Client: The target is an archaeal cyclophilin TM1367-like domain-containing protein, and the binder is a nanobody, numbered sequentially along its chain.

Target: MRTMRIRITVEGKGHATGELDDRNPESARRIYDSLPIEGRALLWMEEVYFDIPLDLDYENPSDSASPGDISYWPPGYALCIFFGSTQPYSPVNHIGRITKNLELFFSVDEGDRIIIEREE

Starting design: DVQLVESGGGLVQPGGSLRLSCAASGDISSIQAVGWYRQAPGKQRELVATIMDDGRTNYADSVKGRFTISRDNAKNTVYLQMNSLRPEDTAVYYCNAGALTGDGFHRSYWGQGTLVTVSS

In silico complex, binder last:
């Protein structure tokens, strides 16, 4: 299986590494194929999210999240990064995990520019 | 707009109790979650407790069993009951409300905070 590694940059603050997985494989593939993606950070408790230009349906949704989960939230058309104990408001498609520098996301403010790109 | 006003902070001895209040006013019908955060001097802000509009609650491990979040819908007020207080609970406590706008999921509102000091 090909590793779908991503780099997540918070402009002016640093970067983290993530890897997509097979919990929601079609959602993960669609997002990976759409990279690079940019957005302005919104915060939901200890979750960073922003809308992306993809309209994906629920695939294998989950009601819960763990620190490091990277997910897609269909109602908000949003990519989500869970970095603390926060639970999703409604089910999400988990698509991957942060593998390096999860602590970066504790420094994110609303409006920060976030860039997600393939990391080869 | 939503305005949040925290109250109930103060000086308390170790083992004591305090109840914090977060009174909401303005366009509050869209609020989907309220969270309490705290920030001690020189430390990152941390999420302590959340309550969602459907009643689900979540707590940080450091406060589980000692703190209780609750809501009075008639008063548009969220409470944090803090029991068995310890010196490490000393912090400014902030209320945060999450609301949806348009097609997106947006976090929008913070109070100005209330100081809790636990000291002999």
């Amino acid at each position: 299986m090909r590793t779908m590694r991503i780099r997540i940059t918070v402009e002016g603050k640093g970067h983290a590494t993530g890897e997509l997985d097979d919990r929601n494989p079609e959602s993960a593939r669609r997002i990976y194929d759409s990279l690079p993606i940019e957005g302005r950070a919104l915060l939901w408790m200890e979750e960073v999210y922003f809308d992306i230009p993809l309209d994906l349906d629920y695939e294998n949704p989950s009601d819960s999240a763990s620190p490091g989960d990277i997910s897609y939230w269909p109602p908000g058309y949003a990519l989500c990064i869970f970095f603390g104990s926060t639970q999703p408001y409604s089910p999400v498609n988990h698509i991957g995990r942060i593998t390096k520098n999860l602590e970066l996301f504790f420094s994110v403010d609303e409006g920060d520019r976030i860039i997600i790109e393939r990391e080869e | 707009d939503v305005q949040l006003v925290e109250s109930g902070g103060g000086l308390v001895q170790p083992g004591g109790s305090l109840r914090l209040s977060c009174a909401a006013s303005g366009d509050i019908s869209s609020i989907q979650a309220v969270g309490w955060y705290r920030q001690a001097p020189g430390k990152q802000r941390e999420l302590v407790a959340t309550i969602m509009d459907d009643g689900r609650t979540n707590y940080a491990d450091s406060v589980k069993g000692r703190f209780t979040i609750s809501r009075d819908n008639a008063k548009n007020t969220v409470y944090l009951q803090m029991n068995s207080l310890r010196p490490e609970d000393t912090a400014v406590y902030y209320c945060n409300a999450g609301a949806l706008t348009g097609d997106g999921f947006h976090r929008s509102y913070w109070g100005q905070g209330t100081l809790v000091t636990v000291s002999s």

How does the nanobody sit?

Consultant: All structures and binding outcomes here are computational predictions, not measurements. In CDR1, Q32 and A33 lie against target W44, and Q32 also hydrogen bonds to target Y89. Framework Y37 and L47 join CDR2's T50 around target M45. Binder M52, D53, R56 and N58 follow the target loop from S85 to Y89. In CDR3, L100 meets target W73 and H106 meets target L42.

Client: What happens with Q32A and G98Q together?

Consultant: Binder Q32 contacts target W44 and Y89, while G98 in CDR3 only grazes W44. The design is predicted to bind more tightly and becomes the current lead. A32 keeps both aromatic contacts without the hydrogen bond, Q98 packs against W44, and binder Y37 loses its packing on target M45. Glutamine may fill space that glycine leaves empty, but the mutations' contributions can't be separated.

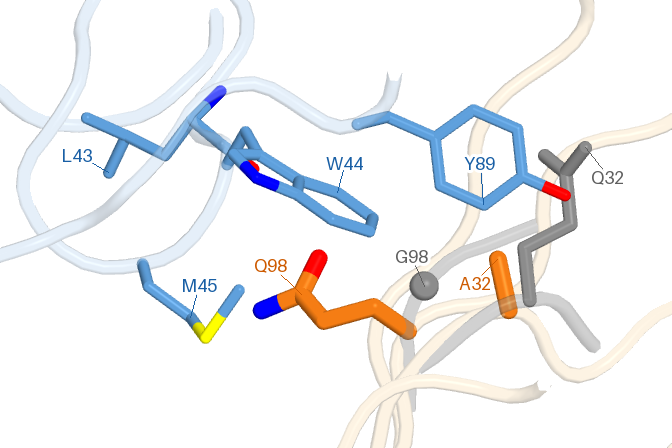
Q32A and G98Q near target W44 and Y89, with old side chains gray, new ones orange and target residues blue. Only one of the repeated predictions is pictured each time, with dashes for its possible hydrogen bonds; the text counts only contacts that most of the models share.

Client: Binder Q98 now rests on target W44. What about Q98F?

Consultant: Predicted affinity decreases sharply, and no reliable pose emerges. A rigid ring may not fit where flexible glutamine does.

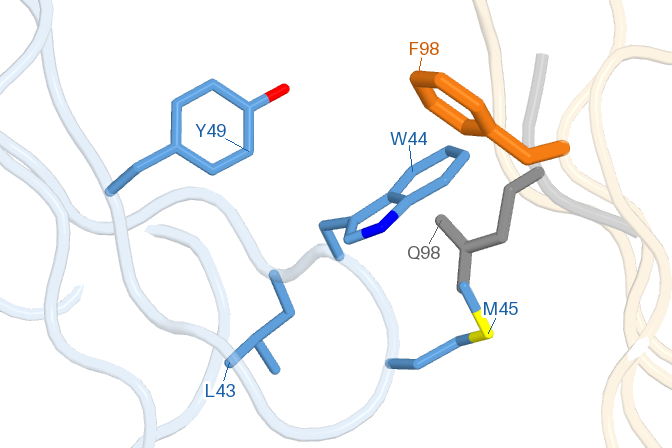
Q98F overlaid on the earlier pose, near target W44, M45 and Y49.

Client: And L100R in CDR3?

Consultant: In the current lead, L100 touches target W73 and Y89. Arginine is predicted to bind far worse, with no dependable placement of the nanobody. Its length and charge may suit this aromatic patch poorly.

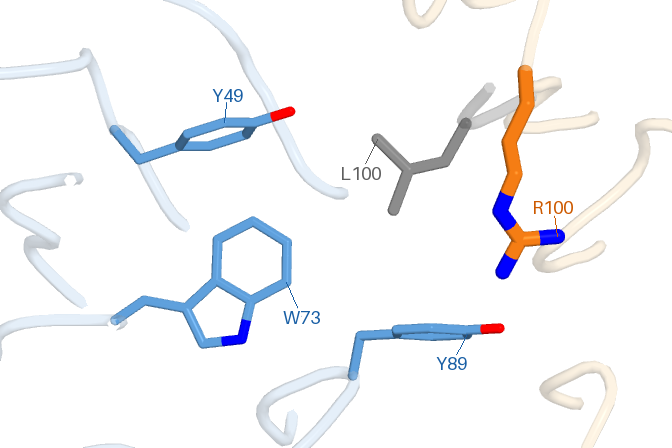
L100R overlaid on the earlier pose, near target Y49, W73 and Y89.

Client: How does A32M with N58S fare?

Consultant: Binder A32 lies against target W44 and Y89, and N58 in CDR2 packs and hydrogen bonds with target S85. The pair is predicted to be strongly deleterious, leaving the pose uncertain. Methionine could crowd the rings, or serine could fall short of S85.

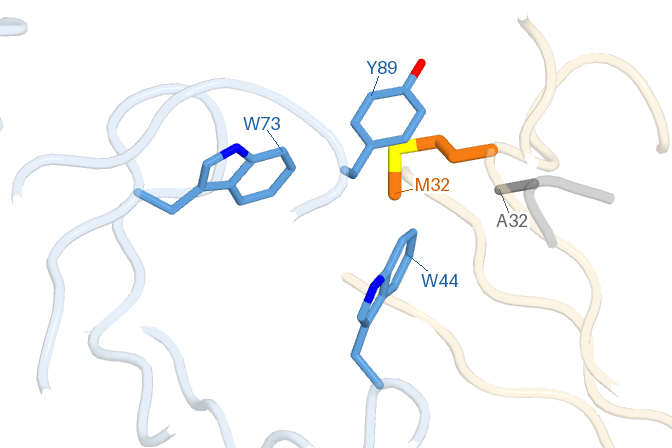
A32M near target W44, W73 and Y89.

Client: What about A32S alone, beside those same target rings, W44 and Y89?

Consultant: It is predicted to be neutral, so the current lead keeps alanine. Serine preserves both contacts, suggesting that a small hydroxyl fits without adding much.

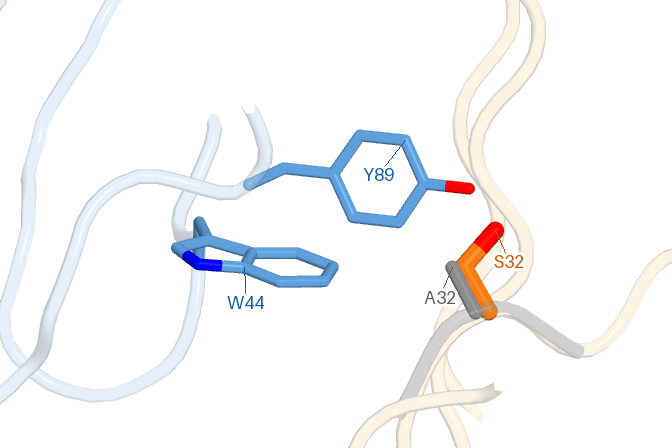
A32S beside target W44 and Y89.

Client: What does L100D do to the leucine's contact with target W73 and Y89?

Consultant: The design is predicted to bind more weakly. Aspartate finds no lasting partner, binder A32 loses target Y89, and binder R56 loses a hydrogen bond to the backbone of target P88. With both charges faring worse than leucine, a nonpolar residue seems preferable here.

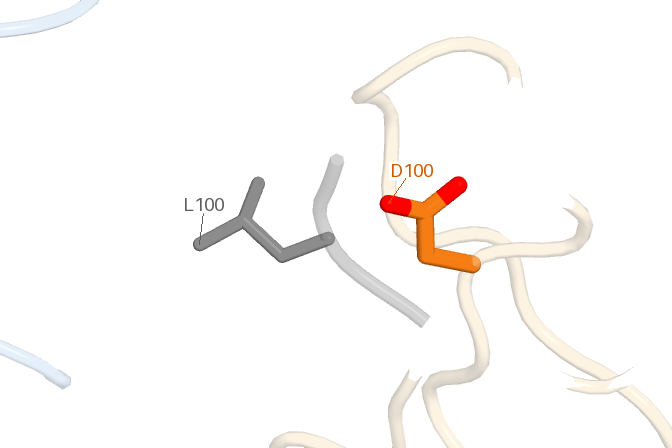
L100D with the old binder overlaid on the new pose, and no target residue close enough to draw.

Client: What about M52Y and N58V in CDR2?

Consultant: Binder M52 touches target W44, Q87 and Y89, and N58 hydrogen bonds to target S85. Predicted affinity increases, making this the current lead. Y52 packs against target W44, M45 and Q87 and hydrogen bonds to Q87's backbone. V58 trades the hydrogen bonds for packing on S85 and Q87. Binder Q98 also gains target M45, and binder H106 gains W44. Tyrosine's combination of ring and hydroxyl may suit this spot, though valine could share the credit.

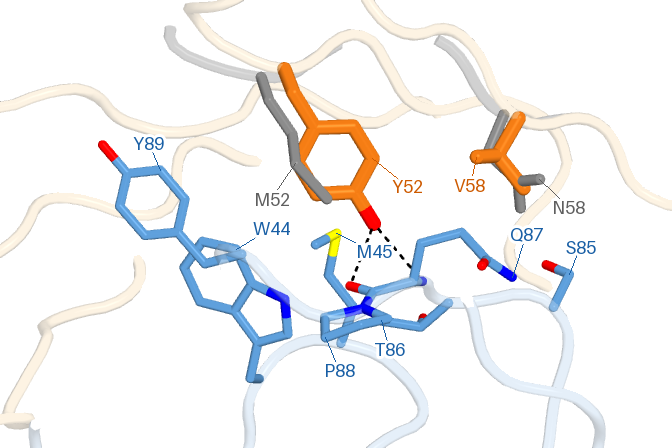
M52Y and N58V near target W44, M45 and the S85 to Y89 loop.

Client: Suppose CDR1 takes A32M and A33R.

Consultant: Both alanines sit against target W44, and A32 also meets target Y89. This design is predicted to bind much more weakly and has no trustworthy pose. Long side chains probably crowd W44, although either mutation could be responsible.

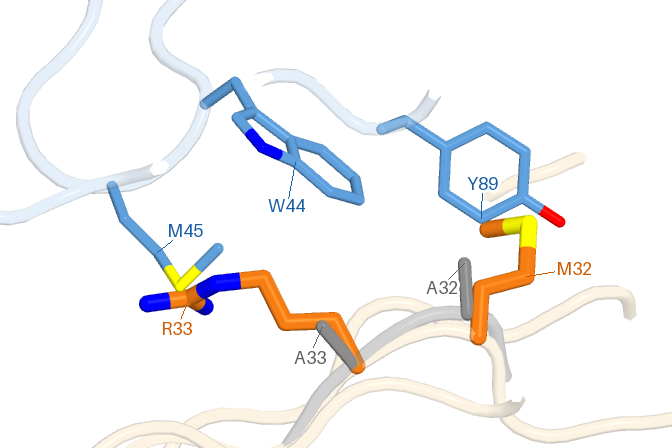
A32M and A33R overlaid on the earlier pose, near target W44, M45 and Y89.

Client: And D53T with Y59P?

Consultant: In CDR2, D53 packs and hydrogen bonds with target Y89, while Y59 just brushes target S85. The combination is predicted to be deleterious. T53 scarcely reaches Y89, and P59 makes no stable contact. The lost hydrogen bond is a plausible cause, but proline may also strain the binder's backbone.

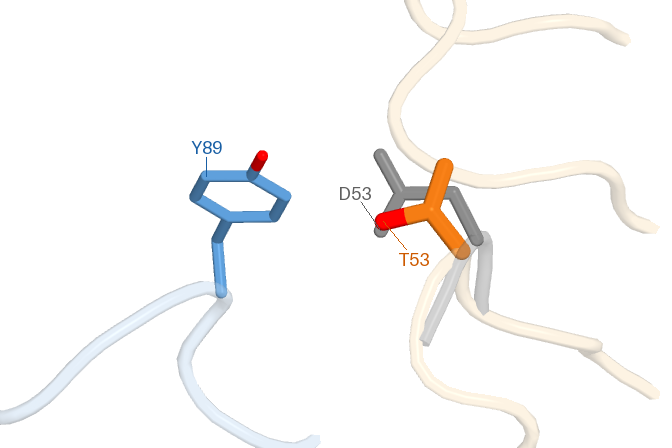
D53T beside target Y89.

Client: What does H106W do in CDR3?

Consultant: Binder H106 packs against target W44 and Y49 and hydrogen bonds to Y49. With tryptophan, predicted affinity decreases steeply and the pose is unresolved. The fused rings may be too bulky for this space.

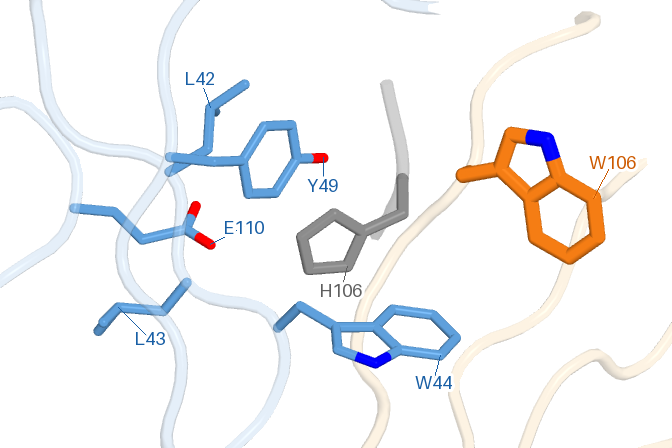
H106W overlaid on the earlier pose, near target L42, W44 and Y49.

Client: Binder A32 still touches target W44 and Y89. How about A32N?

Consultant: It is predicted to bind worse. Asparagine keeps both contacts and adds a hydrogen bond to Y89, but binder H106 loses W44. The larger side chain may disturb nearby packing by more than the bond repays.

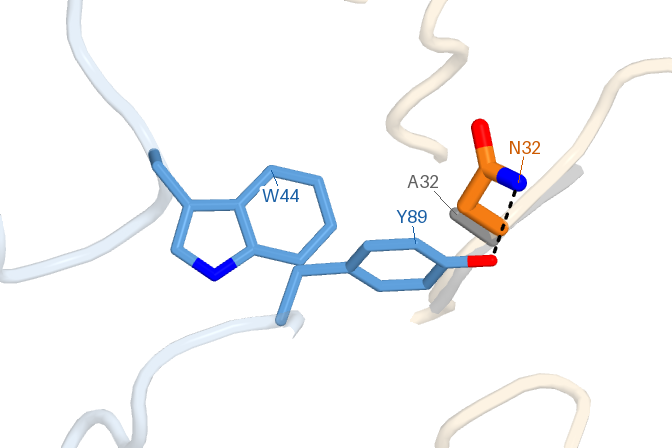
A32N beside target W44 and Y89.

Client: And Y52W?

Consultant: Binder Y52 contacts target W44, M45 and Q87, with a hydrogen bond to Q87's backbone. Tryptophan is predicted to be severely deleterious, and no convincing complex results. It is wider and lacks the hydroxyl, so it probably cannot reproduce tyrosine's fit.

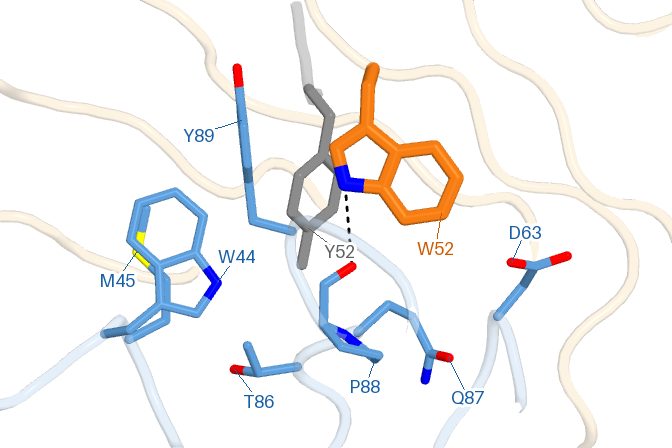
Y52W near target W44, M45 and Q87.

Client: What about Q98F and H106F together?

Consultant: Binder Q98 lies against target W44 and M45, and H106 against target W44 and Y49. The design is predicted to bind far more weakly, without a credible pose. Q98F had a similar effect alone, so this says little about H106F.

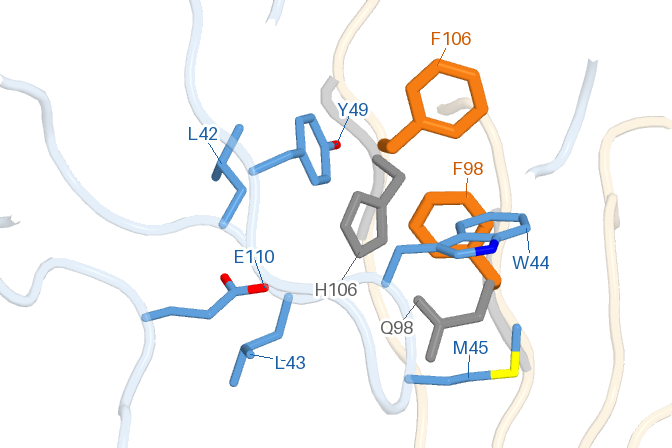
Q98F and H106F overlaid on the earlier pose, near target W44, M45 and Y49.

Client: Then H106F by itself, replacing the histidine that touches target W44 and hydrogen bonds to target Y49?

Consultant: That is predicted to bind better and becomes the current lead. F106 packs against target W44, W73 and Y89, and its backbone hydrogen bonds to Y49. Binder F105 gains contact with Y49, while binder L100 loses Y89. A single nonpolar ring seems to suit this aromatic cluster better than polar histidine or bulky tryptophan. It also points to Q98F as the problem in the preceding pair.

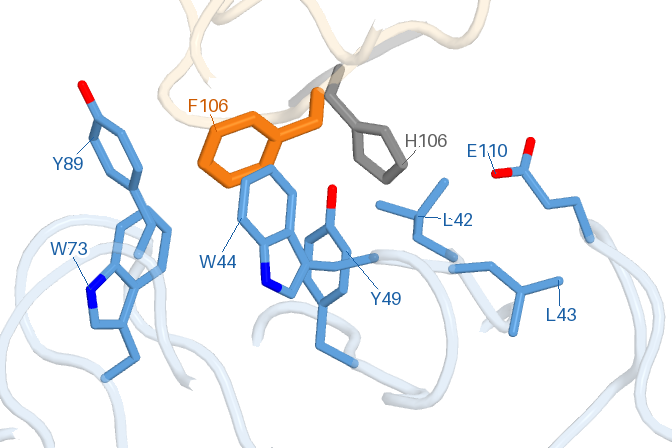
H106F among target W44, Y49, W73 and Y89.

Client: How do A32V and F106V fare?

Consultant: Binder A32 and F106 both touch target W44 and Y89, and F106 also reaches target W73. Predicted affinity decreases greatly, and the nanobody has no well-defined position. Valine may be too small at 106, too branched at 32, or both.

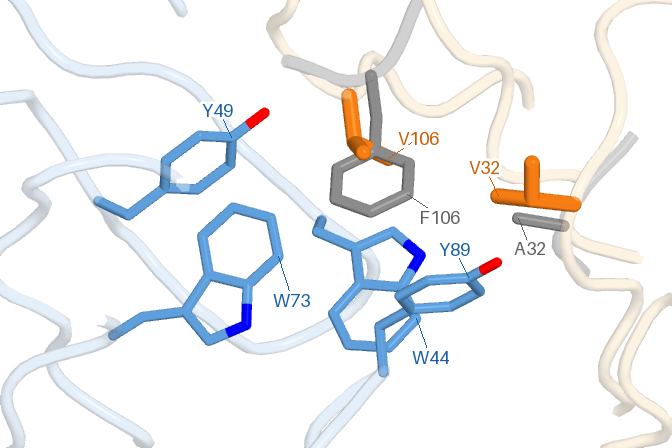
A32V and F106V near target W44, Y49, W73 and Y89.

Client: What about F105K in CDR3?

Consultant: Binder F105 rests against target L42, Y49 and D51. The mutation is predicted to be beneficial and joins the current lead. K105 keeps only the L42 contact, so the contacts don't explain the gain. A positive charge near acidic D51 might help, but no salt bridge is evident.

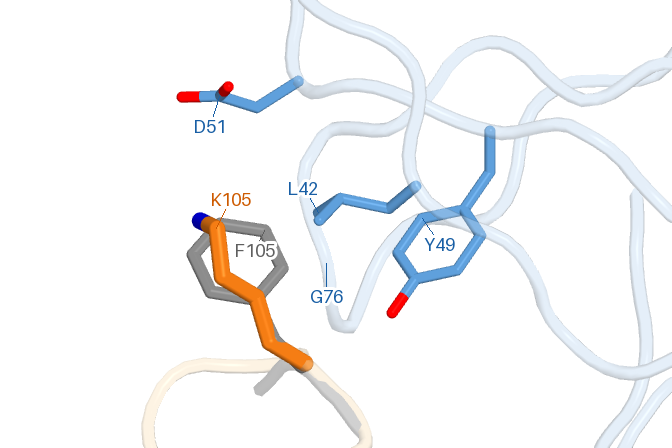
F105K near target L42, Y49 and D51.

Client: And Y52V, replacing the tyrosine against target W44, M45 and Q87?

Consultant: It is predicted to bind much worse. The pose shifts, V52 touches target Y89 instead, and binder L47 loses M45. Valine is probably too short to hold the nanobody in the same position.

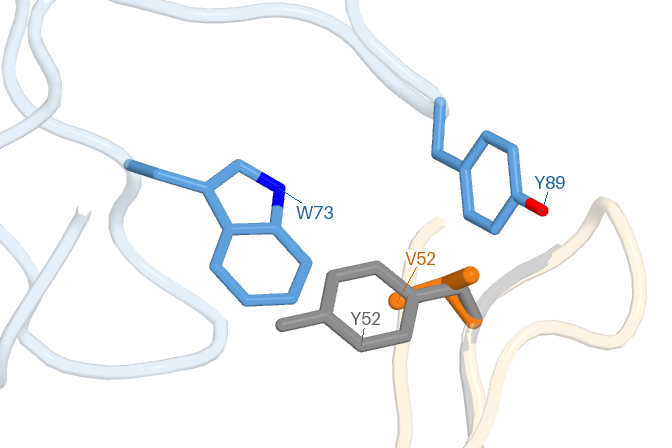
Y52V near target W73 and Y89, with the old binder overlaid on the new pose.

Client: What does Y52A do at that site by target W44, M45 and Q87?

Consultant: Predicted affinity again decreases sharply, this time with no reliable pose. Alanine offers neither ring nor hydroxyl. Taken with valine and tryptophan, this suggests that tyrosine's particular shape and hydrogen bond matter.

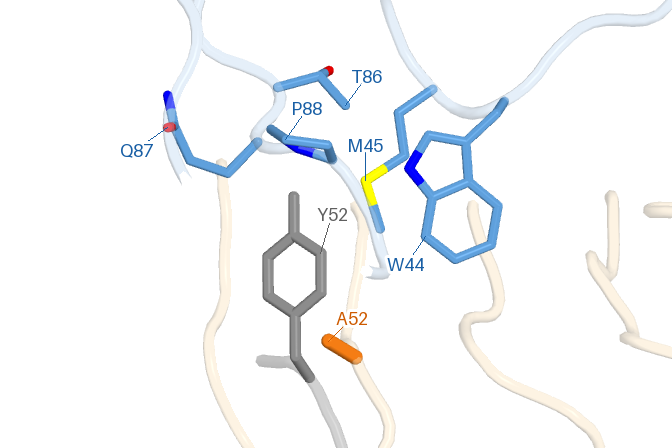
Y52A near target W44, M45 and Q87.

Client: Binder Q98 contacts target W44. What about Q98S?

Consultant: The design is predicted to bind more weakly. Serine still touches W44 and binder L100 regains target Y89, but binder A32 loses W44 and binder Y52 loses target M45. Glutamine may support the surrounding packing, being longer than serine and more adaptable than phenylalanine.

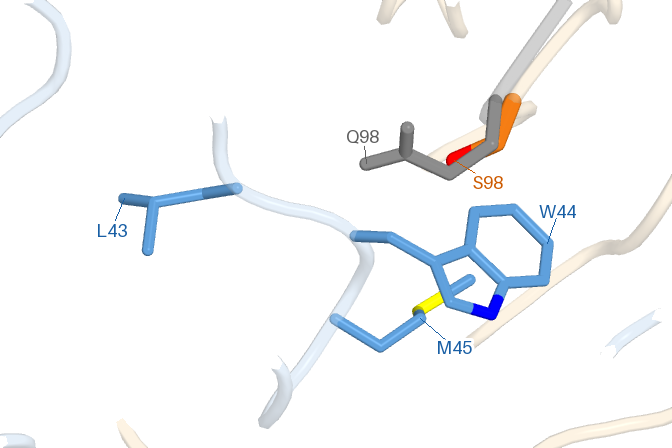
Q98S near target L43, W44 and M45.

Client: Which design is best overall?

Consultant: The one carrying Q32A, M52Y, N58V, G98Q, F105K and H106F. It is predicted to bind far more tightly than the starting design, with a confidently modelled interface.

Final design: DVQLVESGGGLVQPGGSLRLSCAASGDISSIAAVGWYRQAPGKQRELVATIYDDGRTVYADSVKGRFTISRDNAKNTVYLQMNSLRPEDTAVYYCNAQALTGDGKFRSYWGQGTLVTVSS

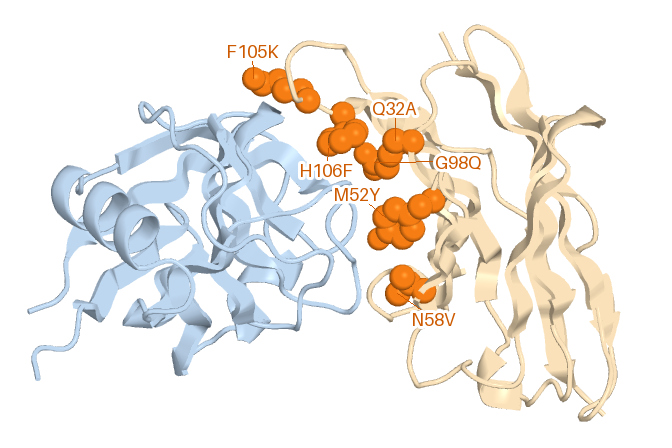
The final complex, with the target pale blue, the binder pale orange and side chains that differ from the start as orange spheres.

Client: So what does this target want from a binder?

Consultant: The predictions favor close packing around target W44, which binder A32, A33, Y52, Q98 and F106 all touch. They favor a small residue at 32, alanine or serine, and flexible glutamine at 98. At 52 they favor tyrosine, which also reaches target M45 and the backbone of Q87. At 106 they favor phenylalanine, set among target W44, W73 and Y89.

Around that core, the best design keeps binder L47 and T50 on target M45, D53 and R56 hydrogen bonding to target Y89, and V58 on target S85 and Q87. Lysine is favored over phenylalanine at binder position 105, for uncertain reasons.

The predictions argue against tryptophan at binder positions 52 and 106, small residues at 52, phenylalanine or serine at 98, asparagine at 32, and either charge at 100. Bulkier CDR1 residues, valine at 106, and D53T with Y59P also look unfavorable, though that evidence comes only from paired mutations.